The target was the YdhG-like domain-containing protein from Dietzia timorensis.

Target sequence: MAKPTTIDEYIAPLTPEQAESIEEFRRLGHSAVPDAEEAVKWGHPAIVHPRGTILFVFSAHAKHASIAFTPSTREHFDAQLTDYSTGKGSVKLPYTQEIPSALIKEMMSFRLREFEDDGVLWM

Starting minibinder sequence: LHFLYRLLQMSDEELDEMIEKEAKEKAKEILKKKGKKVDEDEEDELIFQAIIYYGAFYYELKRALA

Predicted structure:
């Protein structure tokens, strides 16, 4: 099977719970970034700023979904993420837990503002 | 260092393919060093995290060279 080049293609082979999580991140991304473009970057769904900058990336795994932001964004929310497993810029969301959609959208909005206002990039 | 010139010539699609390939190779090295099998979920997350690291490095390096 060819690799997915759209988020719809990425979702197609997923289980229902995986697809639901990816669709929620997709929906939140377009809500937080009104002019967003979407793509498959690095083999994973991404929300891309109209200027071409990748804002955040998300993925479905066997037992959890992950969403990755810049380390700057993820670190800004350290106090609100104490109940979640996190990586350098990522938040892990087991399918057995409800997605904290309001928090994730706040993170997406912060990532947009840090890029647009301060030019903060992934490195 | 002809790699930097190659990087400037890559399309975004070519760059994404290189990032995915290098991240998977790095994840395999990490798993091999552990000497123990990890479950599928942990392996996939390691690959995803490696992709972020390589993606951030190469994408920003390409921007810096432009």
């Amino acid at each position: 099977m060819a690799k997915p080049t759209t988020i719809d293609e990425y979702i197609a082979p997923l289980t229902p719970e995986q697809a639901e999580s990816i669709e929620e991140f997709r929906r939140l991304g377009h809500s937080a970034v009104p002019d967003a473009e979407e793509a498959v970057k690095w083999g994973h769904p991404a929300i891309v700023h109209p200027r071409g900058t990748i804002l955040f990336v998300f993925s479905a795994h066997a037992k959890h979904a992950s969403i990755a932001f810049t380390p700057s964004t993820r670190e800004h929310f350290d106090a609100q993420l104490t109940d979640y497993s996190t990586g350098k810029g990522s938040v892990k969301l087991p399918y057995t837990q409800e997605i904290p959609s309001a928090l994730i959208k706040e993170m997406m909005s912060f990532r947009l503002r840090e890029f647009e206002d301060d030019g903060v990039l992934w490195m | 260092l002809h790699f930097l010139y190659r990087l400037l010539q890559m399309s975004d699609e070519e760059l994404d393919e290189m990032i995915e390939k290098e991240a998977k190779e790095k994840a395999k090295e990490i798993l091999k060093k552990k000497g123990k099998k990890v479950d599928e979920d942990e392996e996939d997350e390691l690959i995803f995290q490696a992709i972020i690291y390589y993606g951030a490095f190469y994408y920003e390096l390409k921007r810096a060279l432009a």

All structures and all changes in binding described here were computed predictions, and none was checked by experiment.

## Step 1: E45→Q

The mutation E45→Q left predicted binding about the same. From the binder's third helix, the glutamate had hydrogen-bonded to the target's H61, H64 and S66 and rested against H64 and K92. Glutamine traded the H61 bond for one to S90 and kept the rest, suggesting that this polar patch did not require a negative charge. The starting sequence remained the best design so far.

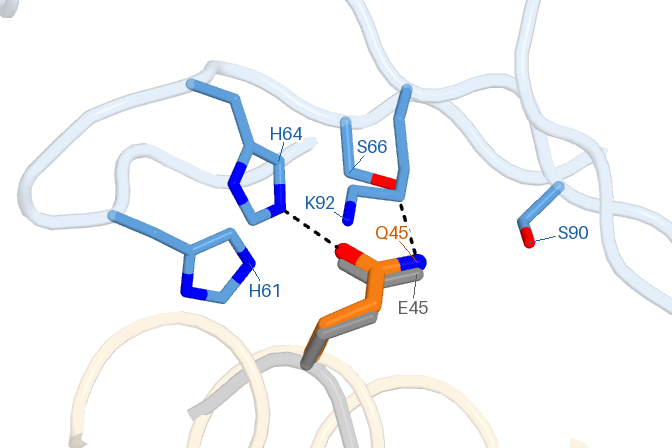
E45→Q beside target H61, H64, S66, S90 and K92, with the old side chain gray, the new one orange and target residues blue. Only one of the repeated predictions is pictured each time, with dashes for its possible hydrogen bonds; the text counts only contacts that most of the models share.

## Step 2: E60→Q

E60→Q, later in the same helix, had no clear predicted effect and was not kept. The glutamate lay against the target's C-terminal L121, W122 and M123 and hydrogen-bonded to the W122 backbone. Glutamine bonded to the backbones of both W122 and M123 but packed only on W122, so added bonding may have offset reduced packing.

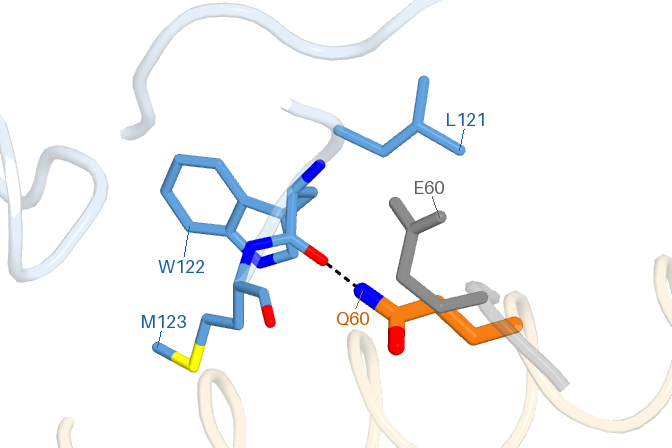
E60→Q with target L121, W122 and M123.

## Step 3: E40→I

With E40→I, the modelled interaction stayed much as it was. Neither residue made steady contact with the target from this spot on the third helix, so the hydrophobic side chain apparently had nothing to pack against. Glutamate was retained.

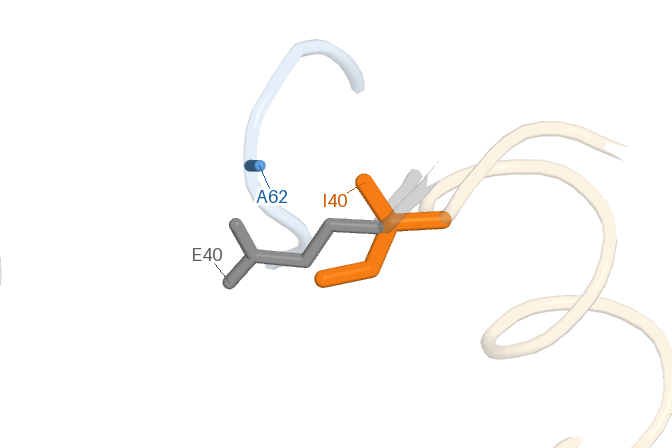
E40→I near target A62.

## Step 4: A56→I

A56→I was neither superior nor inferior by the score. Alanine, in the third helix, touched only the target's W122, whereas isoleucine also reached W42 and I54. The binder's Y53 gained contacts too, with W122 and the backbone of F69. The contacts did not explain why this fuller interface brought no benefit, and alanine stayed.

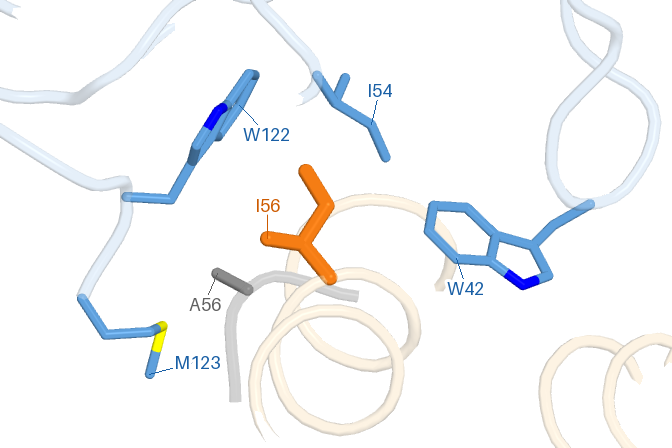
A56→I among target W42, I54, W122 and M123.

## Step 5: Q49→N

The predicted effect of Q49→N was neutral. Glutamine only grazed the target's G87 and S90 from the third helix, while the shorter asparagine hydrogen-bonded to S90. Such a bond may gain little when it replaces bonds to water. The mutation was not carried forward.

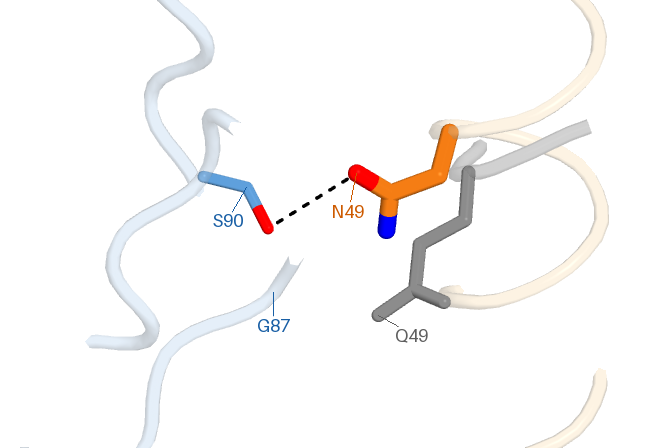
Q49→N with target G87 and S90.

## Step 6: L61→M

L61→M barely altered predicted binding and was set aside. Leucine, late in the third helix, had only brushed the target's M123, and methionine found no lasting partner. The binder's Y53 picked up contacts with target F69, P71 and W122, again without a net gain.

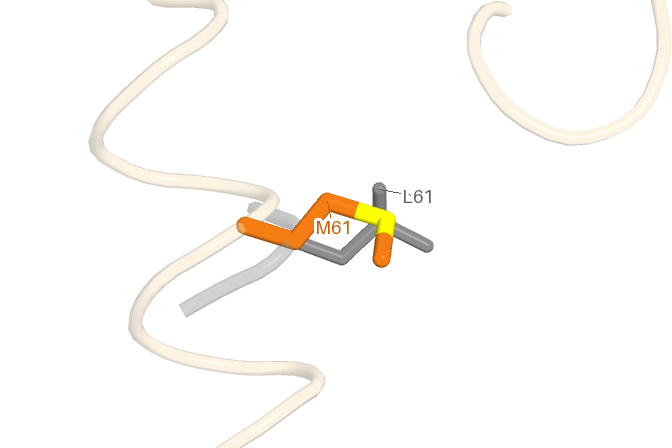
L61→M, with no target residue close enough to be drawn.

## Step 7: D44→G

After D44→G, the modelled interaction was about as strong as before. The aspartate, on the third helix, had leaned against the target's H61, which glycine hardly reached. Since the whole side chain could go with so little effect, that contact was probably minor. The best design so far kept its aspartate.

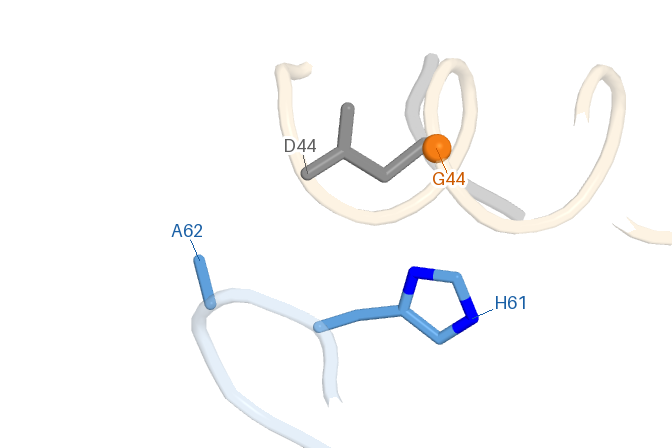
D44→G with target H61 and A62.

## Step 8: E40→D

E40→D scored level with the best design so far and was dropped. Aspartate preserved the charge on a shorter side chain and, like glutamate and isoleucine, did not engage the target steadily. Binder position 40 seemed to lie outside the working interface.

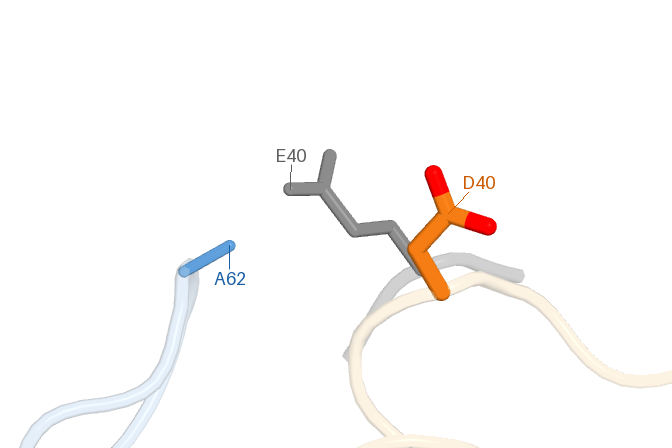
E40→D near target A62.

## Step 9: E60→D

E60→D was predicted to make little difference to binding. Aspartate kept the hydrogen bond to the backbone of target W122 and the packing on L121, but no longer packed on W122 or M123. Glutamate, glutamine and aspartate all made that backbone bond, which may have mattered more than length or charge. E60 stayed in place.

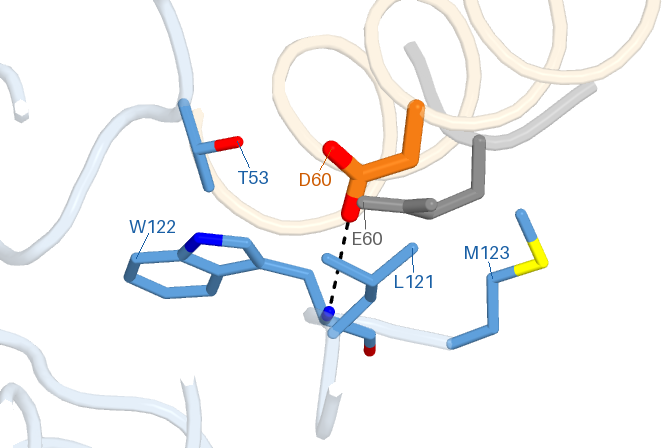
E60→D with target T53, L121, W122 and M123.

## Step 10: F48→L

F48→L was predicted to diminish binding and was rejected. From the middle of the third helix, phenylalanine had packed against the target's H44, V57, F58, S59, H61, S66 and A68, mostly strand residues. Leucine held on to H44 alone, and the binder's E45 also lost its hydrogen bond to target H61. A broad, flat ring probably covered this surface in a way that a smaller, branched side chain could not.

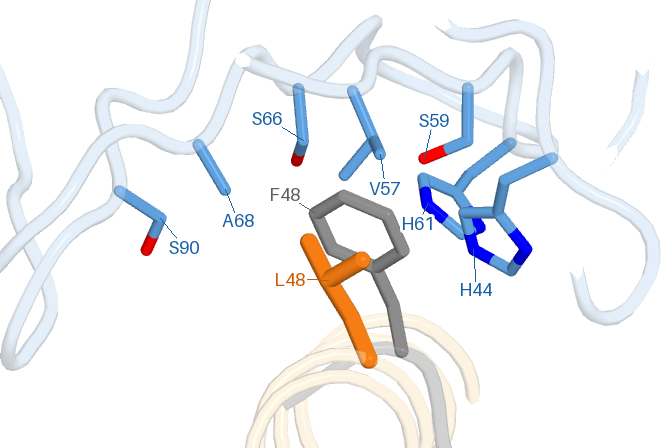
F48→L with target H44, V57, S59, H61, S66, A68 and S90.

## Step 11: D41→E

D41→E produced no appreciable change in the score. Early in the third helix, aspartate hydrogen-bonded to the backbone of target A62 and K63 and to H64. The longer glutamate kept these bonds, added one to the H64 backbone and packed more widely. Either acid appeared able to serve this loop, and aspartate was kept.

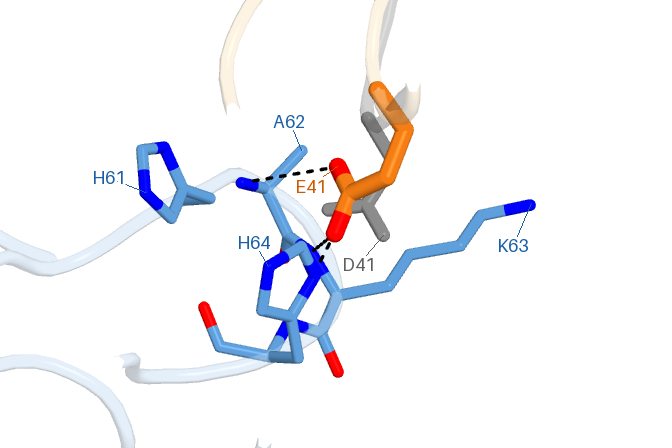
D41→E with target H61, A62, K63 and H64.

## Step 12: I52→V

The modelled interaction got stronger with I52→V. Isoleucine, one helical turn beyond the binder's F48, had packed on the target's A68 and W122. Valine kept W122 and touched V57 in place of A68. It is similarly hydrophobic but one carbon smaller, so it may have fitted more comfortably against the target's strands, although the contact swap alone did not establish the cause. This became the best design so far.

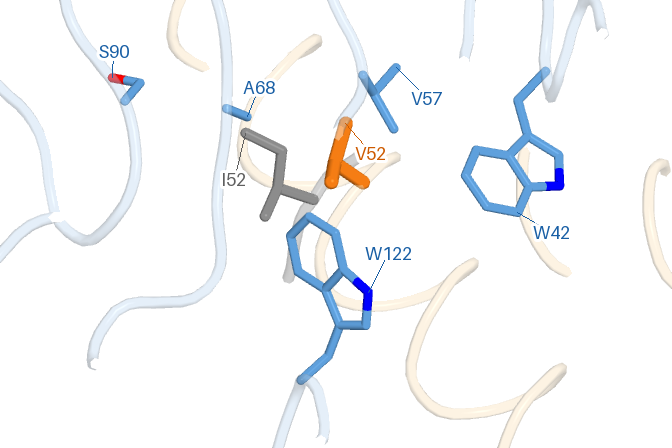
I52→V with target W42, V57, A68, S90 and W122.

## Step 13: E45→Q

Tried again with V52 present, E45→Q once more had a negligible predicted effect. Here the glutamate hydrogen-bonded to target H61, H64, S66 and S90 and packed on K92. Glutamine gave up only the H61 bond, supporting the idea that a neutral amide could stand in for the acid. It was not adopted.

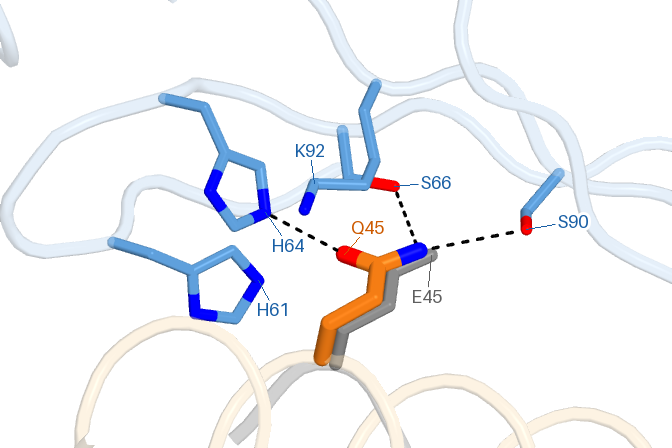
E45→Q in the V52 design, with target H61, H64, S66, S90 and K92.

## Step 14: A56→M

A56→M left the modelled binding essentially unchanged. Like isoleucine earlier, methionine extended this position's reach from target W122 to W42 and I54. The binder's Y59 also gained a hydrogen bond to the backbone of target G52. There seemed to be room for a larger hydrophobic residue but no reward for it, so A56 remained.

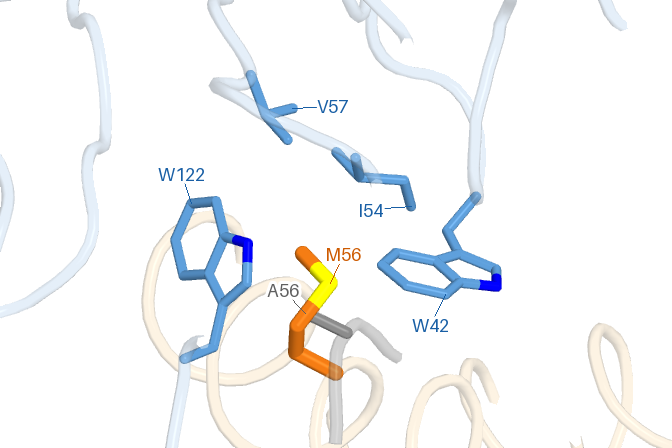
A56→M among target W42, I54, V57 and W122.

## Step 15: I51→A

The predicted effect of I51→A was strongly positive. Isoleucine had packed on the target's W42 from the third helix, whereas alanine made only glancing contact with W42 and H44.

The gains appeared on the binder's second helix. There D12 formed a salt bridge with target K41, and E20 packed on G43 and hydrogen-bonded to its backbone. Some contacts were lost, including the hydrogen bonds from binder D16 to target W42 and from binder E45 to target S90. Removing bulk plausibly let the target's K41–G43 segment settle against the second helix. The design carrying A51 and V52 became the best design so far.

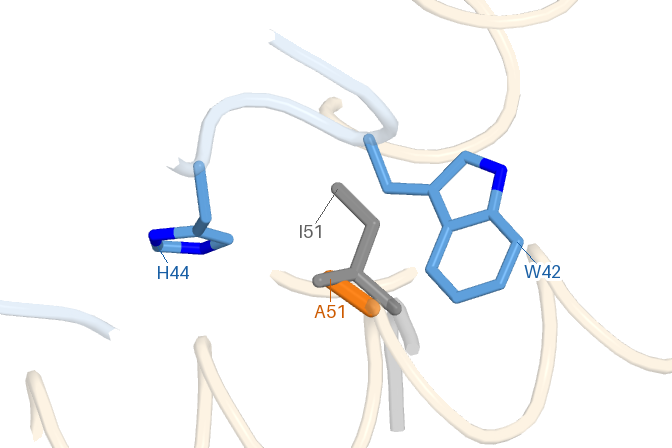
I51→A with target W42 and H44.

## Step 16: Y59→L

Y59→L was far inferior by the score and was discarded. Tyrosine, late in the third helix, had spanned the target's K41, W42 and I54, while leucine reached only W42. The salt bridge from binder D12 to K41 disappeared, as did the binder's E60 contacts with L121 and the W122 backbone. The large aromatic side chain probably helped hold these neighbouring interactions in place.

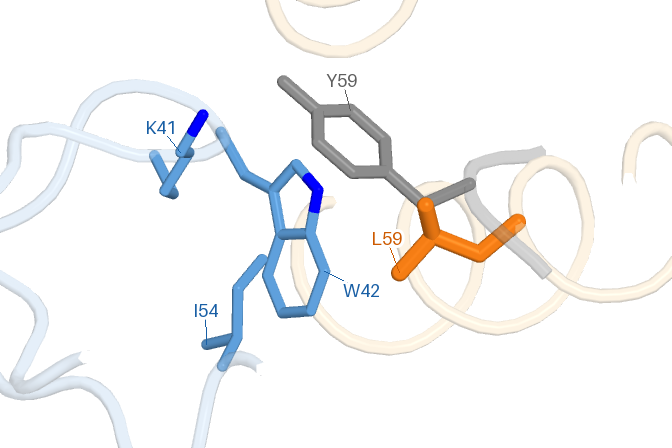
Y59→L with target K41, W42 and I54.

## What the target wants from a binder

The best design overall carried I51→A + I52→V. It was predicted to bind far better than the start, and its interface was modelled with confidence.

Final sequence: LHFLYRLLQMSDEELDEMIEKEAKEKAKEILKKKGKKVDEDEEDELIFQAAVYYGAFYYELKRALA

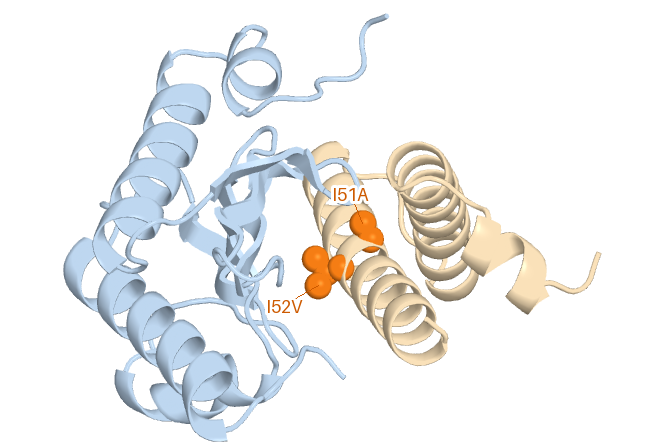
The final complex, with the target pale blue, the binder pale orange and the side chains that differ from the start as orange spheres.

The predictions favor large aromatic residues at two binder positions: F48 on the target's strand surface around V57, S59 and A68, and Y59 against target K41, W42 and I54. Between them, they favor smaller nonpolar residues, alanine at 51 and valine at 52, close to the target's W42 and W122.

Around this core, the models support hydrogen-bonding side chains on the binder: either acid at 41 for the target's A62–H64 segment, glutamate or glutamine at 45 for H64 and S66, and an acid or amide at 60 for the backbone of W122. On the second helix, D12, D16, I19 and E20 engaged target K3 and K41–G43, though these binder positions were never varied.

The choices to avoid are leucine at 48 or 59 and the bulk of isoleucine at 51 or 52. Enlarging position 56 brought no predicted gain, nor did the mutations tried at 40, 44, 49 and 61.